# Editing a minibinder against an Asgard SprT-like domain-containing protein

Our target is an SprT-like domain-containing protein from the Asgard group.

Target sequence, which may be one domain of the protein: MNEIKVVSFPYKGEILHGSIVRKNKKTVTVKTESHTFRVPYSLLTPKMKPPKPKTKTKTREWSDSQSKDYTKSLETTIPSLPKNSTKVLHISVKFLAEALKNGDEEAINEYTNETIAELNRIYKLPHLHVYTGGKRRLTKRGGQYYGVYKTRGKAEERHSISVYSRTAKTQKYVAPKTFLRTLIHEWGHHYDKYKLKLANTYHTKGFYDRLNVIYSKLKEPLE

Starting minibinder sequence: MFRRIRRRLRILLYLIAKSDDEEREAYVRMLKREHRRLRRLSGPKSPEDRKLARELAEIIDELDESPEQAEYRVRKLARRFLRR

Here is the predicted structure of the unmutated complex.
Amino acid sequence: MNEIKVVSFPYKGEILHGSIVRKNKKTVTVKTESHTFRVPYSLLTPKMKPPKPKTKTKTREWSDSQSKDYTKSLETTIPSLPKNSTKVLHISVKFLAEALKNGDEEAINEYTNETIAELNRIYKLPHLHVYTGGKRRLTKRGGQYYGVYKTRGKAEERHSISVYSRTAKTQKYVAPKTFLRTLIHEWGHHYDKYKLKLANTYHTKGFYDRLNVIYSKLKEPLE
Amino acid sequence: MFRRIRRRLRILLYLIAKSDDEEREAYVRMLKREHRRLRRLSGPKSPEDRKLARELAEIIDELDESPEQAEYRVRKLARRFLRR
Repeated sequence: MNEIKVVSFPYKGEILHGSIVRKNKKTVTVKTESHTFRVPYSLLTPKMKPPKPKTKTKTREWSDSQSKDYTKSLETTIPSLPKNSTKVLHISVKFLAEALKNGDEEAINEYTNETIAELNRIYKLPHLHVYTGGKRRLTKRGGQYYGVYKTRGKAEERHSISVYSRTAKTQKYVAPKTFLRTLIHEWGHHYDKYKLKLANTYHTKGFYDRLNVIYSKLKEPLE
Repeated sequence: MFRRIRRRLRILLYLIAKSDDEEREAYVRMLKREHRRLRRLSGPKSPEDRKLARELAEIIDELDESPEQAEYRVRKLARRFLRR
């Protein structure tokens, strides 16, 4: 069966010819010399069938490495924080929350770094630089852009987290629980990269389950 | 600002006096940072705050050389804050 790449259709008393750009549910996007048109299947020559409705799985060609990373992320749990090792974390989070409520940028940075350093110590992870300045940006959905985990290619000691301390709209300091959740989300990529050895740190259910284990423990001083 | 730094210093001194070696190292790091912040702040300081800053500087210098001796002085200083 030959693939159809060029089609014709009637338009305002003429027959136009064009290349298929995309096959949609009820129409085909066709590029002619002058314009791009959405043409119903019934008007195309030669006739073709609409694609099957996209149901539940969109099959992509994943490399073996990508598939292994996704599965490992999905299936791996994180060990609970040791009961007798949470005191430093709790003090750091308490001081961080105070700093956020008071708008103390230096203390926000210092106690965010202490929280991450202690998590890295407990889970035996490489050092991270943590930057806490700036304002959150709004996403197109009206949410706020919260933070990022960056790798520096050649040198693991140069890896970093950025987490914004203020909202985009009002420039108010972010609520402690929101800030903490964002921080742990970005740290979760660090955990998956170095403890799970993932090249691709997908946002699987396993990823969020691991974050929730950590967040549940770290939020305790905030309740 | 002085009041909040002083409060965190009191908490950290208490924790240093009561903690094991691993936890203590983190609290000492925090203490050093808060002490540096206290020194940088301009404005009036009480005679008591000036004495605290000097005592902390001495204890911090000792922590690098003789942690056991510094711990004794930290406990002594922490107990003084608790009595207040």

Every structure and every shift in binding that we discuss comes from computation, not from measurement.

## Round 1: Leu15Met

We begin in the binder's first helix, where Leu15 rests against the target's Ile91. Leu15Met swaps this branched side chain for a longer, more flexible one that is still hydrophobic.

Computed binding stays about level, so the starting design remains our reference, the design to beat. Met15 lies against the target's Lys87 instead of Ile91. Among other shifts, the binder's Tyr27 gains a hydrogen bond to the backbone of target Val88, and its Arg37 trades a salt bridge with target Asp104 for one with Glu110. The gains and losses may simply cancel.

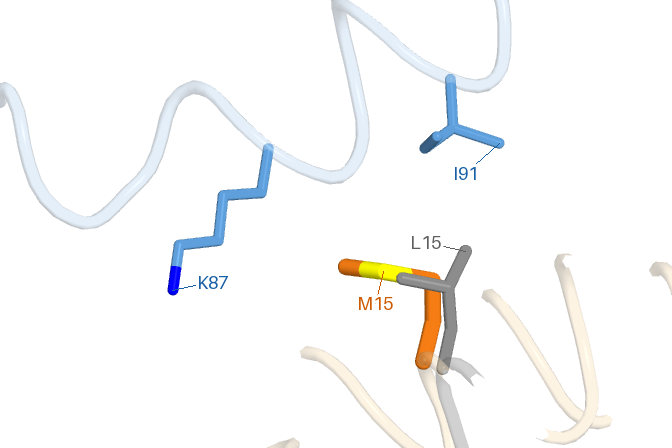
Leu15Met beside target Lys87 and Ile91, with the old side chain in gray, the new one in orange and the target's residues in blue. Dashes in these pictures mark polar contacts in a single prediction; only those that persist from model to model count as bonds in the text.

## Round 2: Met1Arg

Now look at the start of the binder chain, where Met1 sits in a loop and only grazes the target's Asp104. Met1Arg puts a positive charge near that acidic residue.

There is no real change in computed binding, and we keep the reference. Arg1 finds no lasting partner on the target. A chain end is probably too mobile to hold a salt bridge just because an opposite charge is nearby.

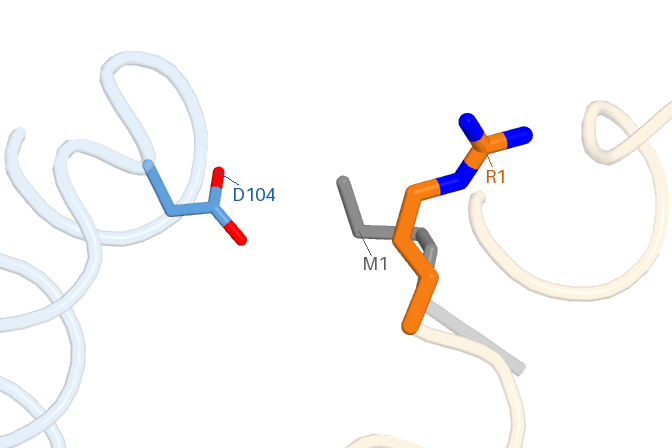
Met1Arg, shown with the target's Asp104.

## Round 3: Tyr14Gln

Tyr14, in the binder's first helix, makes no consistent contact with the target. Tyr14Gln replaces its aromatic ring with a smaller, polar amide.

Computed binding goes up, and this design becomes the reference. Gln14 does not engage the target either, so the contacts don't explain the gain. Glutamine generally suits a helix better than tyrosine does, and it might steady the binder's own fold.

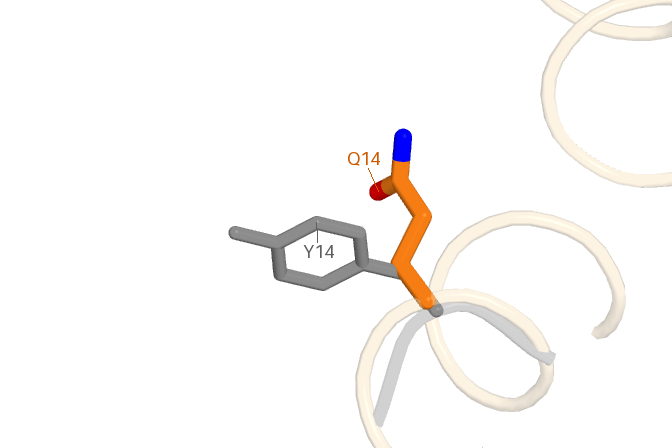
Tyr14Gln, with no target residue near enough to draw.

## Round 4: Leu15Trp

We return to the binder's Leu15 and its contact with target Ile91. Leu15Trp offers that spot a much larger hydrophobic surface.

Down goes computed binding, by a large margin, and leucine stays. Trp15 touches both Lys87 and Ile91 on the target, while farther away the binder's Arg8 leaves target Tyr111 and its Arg37 again switches from Asp104 to Glu110. Since flexible methionine is tolerated here, the likely trouble is a rigid, bulky ring that changes how the helices sit. Touching more of the target need not mean fitting it better.

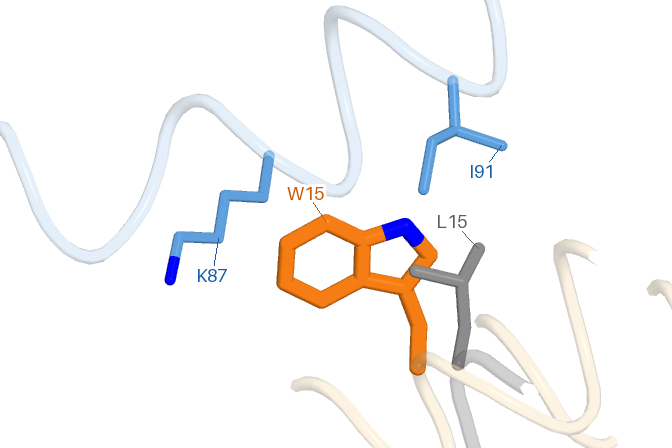
Leu15Trp next to Lys87 and Ile91 of the target.

## Round 5: Glu22Asn

In the binder's second helix, Glu22 forms a salt bridge with the target's Arg121. Glu22Asn shortens the side chain and removes its charge.

Computed binding hardly moves, and the reference stands. Asn22 has no stable contact with the target, so the bridge disappears at little apparent cost. Perhaps this pair is exposed enough that water satisfies both charges nearly as well as they satisfy each other.

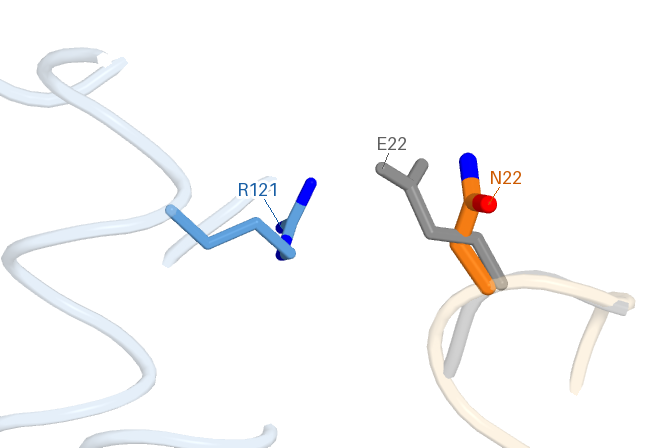
Glu22Asn and the target's Arg121.

## Round 6: Arg37Tyr

Farther along that helix, the binder's Arg37 forms salt bridges with target Asp104 and Glu106, and also lies against Glu106. Arg37Tyr substitutes a neutral ring carrying a hydroxyl group.

This time computed binding goes down, so we leave the edit behind. Tyr37 touches both acidic residues and hydrogen-bonds to Asp104, but the salt bridges are gone. The inference is that this acidic patch wants a positive charge, and that packing and a hydrogen bond do not make up for its absence.

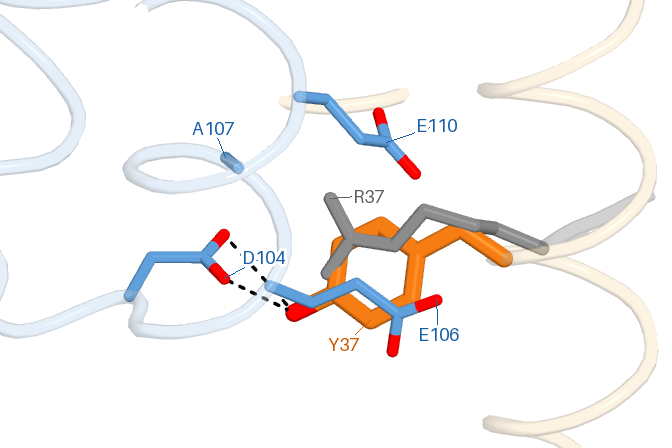
Arg37Tyr among target residues Asp104, Glu106, Ala107 and Glu110.

## Round 7: Leu12Val

Back in the first helix, the binder's Leu12 presses against the target's Phe95. Leu12Val keeps the position hydrophobic, with one carbon fewer and a branch closer to the backbone.

Computed binding goes down sharply, and the reference keeps its leucine. Val12 still reaches Phe95, but its surroundings shift: the binder's Arg7 comes near the like charge of target Lys94, its Arg8 loses target Tyr111, and its Met30 meets target Ile91. These shifts do not clearly account for so large a loss. Valine may fill the space less snugly, and it is also a poorer helix former.

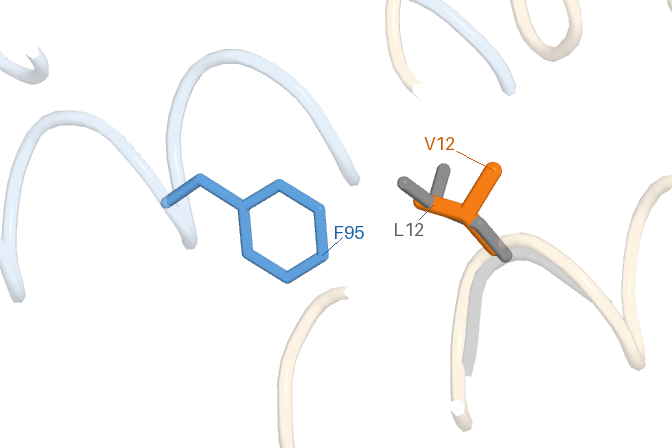
Leu12Val alongside the target's Phe95.

## Round 8: Arg33Phe

Arg33, in the binder's second helix, lies against the target's Glu110. Arg33Phe exchanges a positive side chain for an aromatic ring in a neighborhood rich in glutamates.

The edit sends computed binding up, and it joins Tyr14Gln in a new reference. Phe33 nestles against target Glu106, Ala107, Glu110 and Tyr111. Meanwhile the binder's Glu34 is no longer close to the like charge of Glu110, and its Arg8 lets go of Tyr111.

Why might a ring suit an acidic surface? Alanine, tyrosine and the carbon stems of the glutamates together offer a nonpolar patch, and phenylalanine probably covers it better than arginine does.

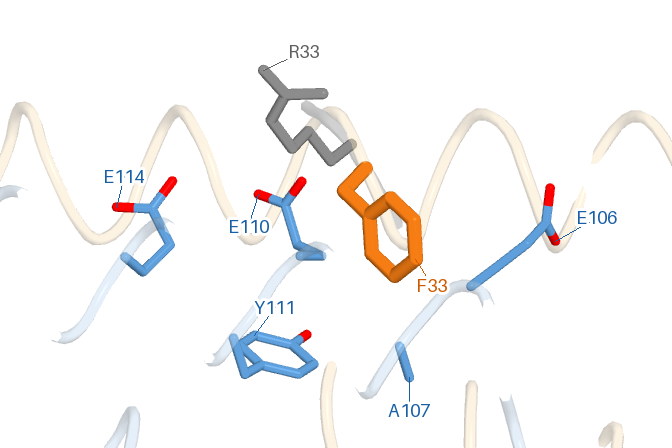
Arg33Phe with target Glu106, Ala107, Glu110, Tyr111 and Glu114.

## Round 9: Arg4Gln, Arg8Leu, Glu23Gln and Arg29His

Here four edits arrive together. In the binder's first helix, Arg4Gln and Arg8Leu change residues that touch target Asn102 and Phe95, respectively. In the second, Glu23Gln changes a neighbor of target Val88, and Arg29His replaces a residue that lies along target Glu114 and forms a salt bridge with it.

Computed binding goes a long way down, and none of the four is kept. Gln4 touches Phe95 and hydrogen-bonds to target Glu98, while Leu8 stays on Phe95. Gln23 keeps Val88 and adds a hydrogen bond to the backbone of target Asn84. His29 holds Glu114 through packing and a hydrogen bond.

Notice, though, that the binder's Leu12 and Leu15 lose their hold on Phe95 and Ile91. That could explain the drop, as could removing three arginines from a largely acidic site. We cannot single out one edit.

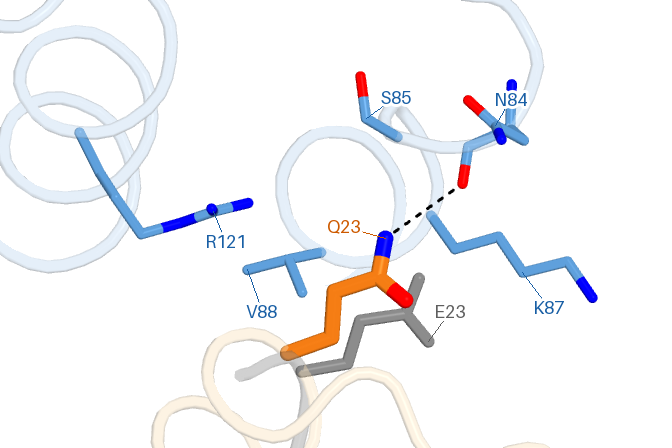
Glu23Gln, drawn with target Asn84, Ser85, Lys87, Val88 and Arg121.

## Round 10: Leu9Val, Ser19Ala, Ser66His and Lys76Arg

This set is scattered across the binder: Leu9Val in the first helix, Ser19Ala and Ser66His in loops, and Lys76Arg in the fourth helix. None of the old residues stays in touch with the target.

Computed binding goes up, and all four edits pass into the reference. The new residues make no lasting target contacts either, which leaves the gain unexplained. An effect on the binder's own shape is possible, but we cannot say which edit matters.

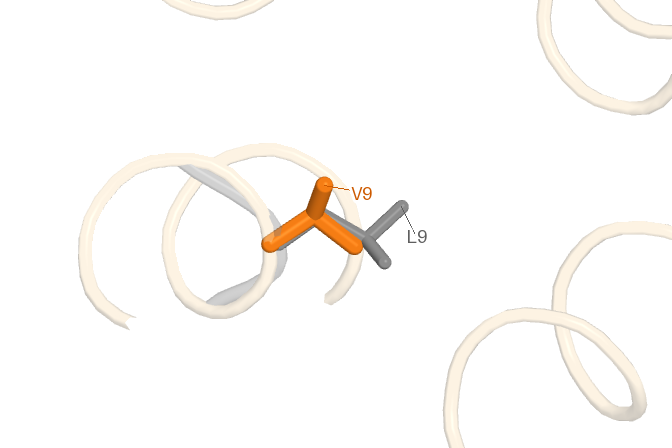
Leu9Val, with the target too distant for any of its residues to appear.

## Round 11: Tyr27Leu

The binder's Tyr27 reaches from the second helix to the target's Val88 and Ile91. Tyr27Leu puts a smaller, aliphatic side chain against this hydrophobic pair.

We see essentially the same computed binding, so tyrosine remains in the reference. Leu27 keeps Val88 and gives up Ile91. That suggests a hydrophobic contact with Val88 is enough here, and the ring is optional.

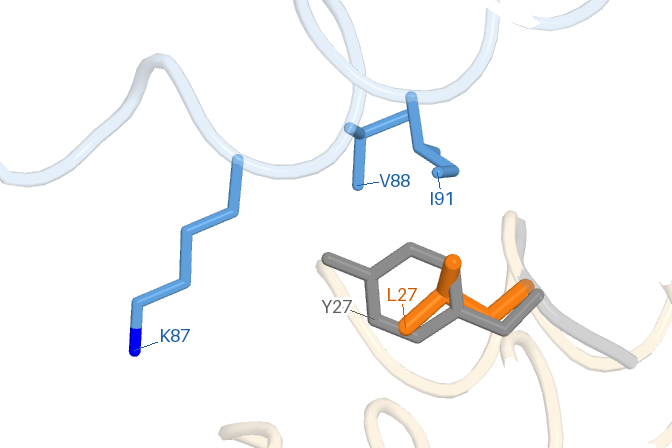
Tyr27Leu near the target's Lys87, Val88 and Ile91.

## Round 12: Leu15His, Glu23His, Phe33Met and Arg40Gln

Leu15His and Glu23His place histidines where the binder meets target Ile91 and Val88, respectively. Phe33Met replaces the ring lying on target Glu106, Ala107, Glu110 and Tyr111. Arg40Gln, farther along the second helix, neutralizes a salt-bridge partner of Glu106.

Together they take computed binding steeply down, and the reference is unchanged. Both histidines keep the old contacts, but Met33 covers only Glu110 and Tyr111, and Gln40 merely brushes Glu106. The binder's Arg29 also stops packing against target Glu114. A polar ring on isoleucine, reduced coverage and a missing salt bridge are all plausible costs, which this round cannot separate.

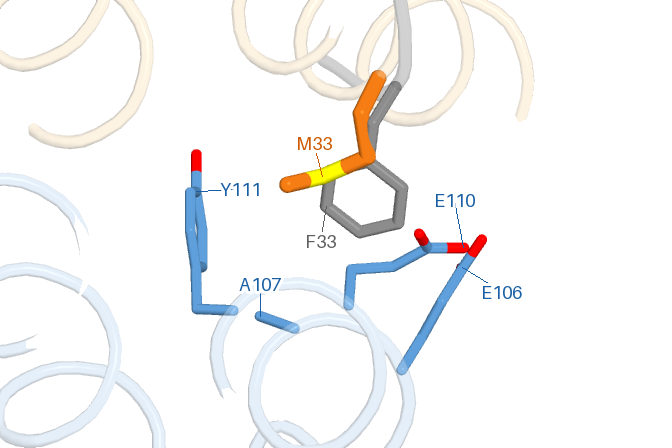
Phe33Met beside target Glu106, Ala107, Glu110 and Tyr111.

## Round 13: Phe33Arg

Phe33Arg restores the binder's original residue, now in the company of the round 10 edits. The outgoing ring spans target Glu106, Ala107, Glu110 and Tyr111.

With arginine back, computed binding goes down, so Phe33 stays. Arg33 rests on Glu110 and forms a salt bridge with target Glu114, but leaves the rest of the patch. The binder's Glu22 and Arg29 also lose their packing against target Arg121 and Glu114, respectively. As in round 8, broad coverage seems to be worth more here than a charge.

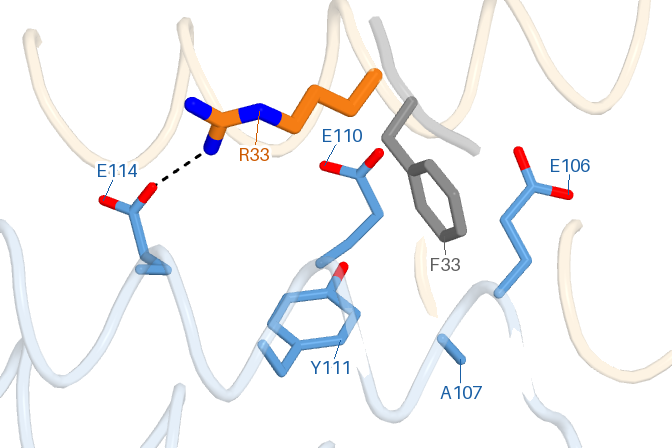
Phe33Arg, shown with Glu106, Ala107, Glu110, Tyr111 and Glu114 of the target.

## Round 14: Arg4Tyr

Near the start of the first helix, the binder's Arg4 leans on the target's Asn102. Arg4Tyr is another exchange of arginine for an aromatic residue.

Computed binding holds roughly steady, and the edit is not carried forward. Tyr4 touches target Glu98 as well as Asn102, and the binder's Arg8 regains target Tyr111. The added contacts may be too peripheral to matter, or they may just offset the lost charge.

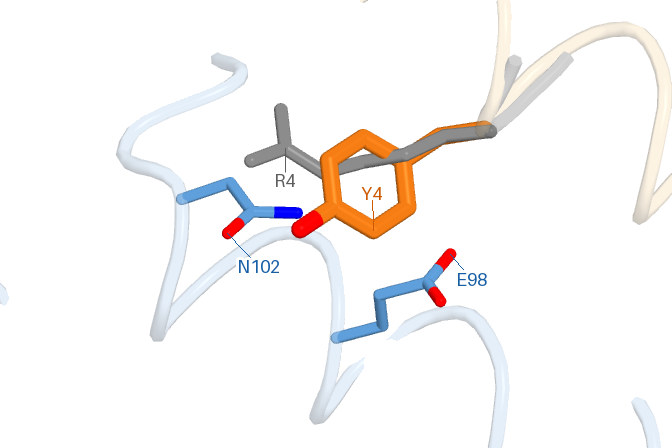
Arg4Tyr with the target's Glu98 and Asn102.

## Round 15: Leu12Met, Glu22Trp, Tyr27Met and Phe33His

In the binder's first helix, Leu12Met changes a partner of target Phe95. In the second, Glu22Trp replaces a residue that packs and pairs with target Arg121, and Tyr27Met replaces the ring on target Val88 and Ile91. Phe33His brings a smaller, more polar ring to target Glu106, Ala107, Glu110 and Tyr111.

For this combination computed binding goes down, and we stay with the reference. Met12 retains Phe95, Trp22 lies against Arg121 without a salt bridge, and Met27 keeps only Ile91. His33 touches the two glutamates but loses Ala107 and Tyr111. The binder's Glu23 does gain a salt bridge with target Lys87. Thinner hydrophobic coverage is a reasonable explanation, though any of the four edits could contribute.

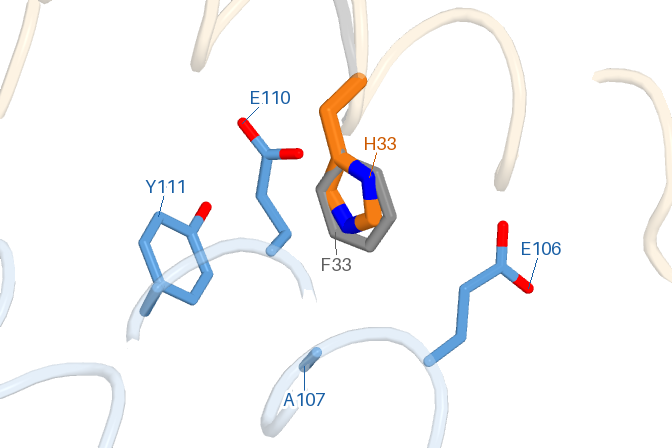
Phe33His next to target Glu106, Ala107, Glu110 and Tyr111.

## The edits carried forward

The best design overall is the reference from round 10. It carries Leu9Val, Tyr14Gln, Ser19Ala, Arg33Phe, Ser66His and Lys76Arg. Its computed binding is far above that of the starting design, and its interface is predicted with confidence.

Here is its sequence: MFRRIRRRVRILLQLIAKADDEEREAYVRMLKFEHRRLRRLSGPKSPEDRKLARELAEIIDELDEHPEQAEYRVRRLARRFLRR

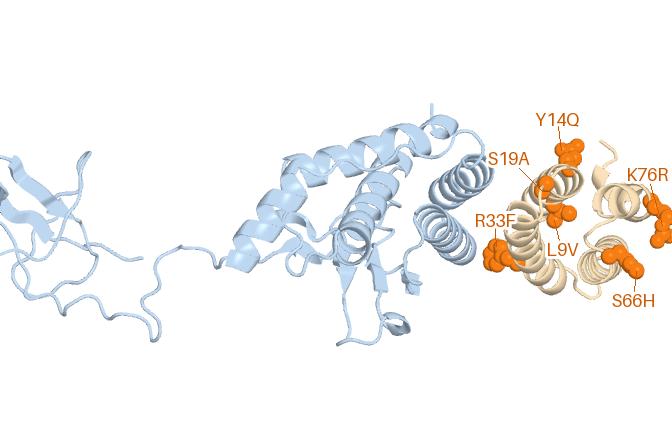
The whole final complex, with the target in pale blue, the binder in pale orange and the side chains that differ from the start as orange spheres.

So what does this target want? The predictions favor two binder helices laid across a hydrophobic strip. From the first, Ile11, Leu12 and Leu15 cover target Ile91 and Phe95. From the second, Ala26, Tyr27 and Met30 cover target Val88, Ile91 and Tyr111. Phenylalanine at binder position 33 extends that coverage to target Ala107, a preference over arginine that holds in both directions.

Around the strip, the favored design meets acidic residues with arginines: binder Arg7 and Arg8 at target Glu98, Arg29 at Glu114, Arg37 at Asp104 and Glu106, and Arg40 at Glu106. The case for a positive charge is clearest at position 37, the only one of these edited alone. Binder positions 1, 4, 22 and 27 each tolerate a substitution, and positions away from the interface can raise computed binding for reasons the contacts do not reveal.

The predictions argue against shortening binder Leu12 to valine, crowding position 15 with tryptophan, or trading the charge at 37 for a ring. They favor leucine at 12, leucine or methionine at 15, phenylalanine at 33 and arginine at 37.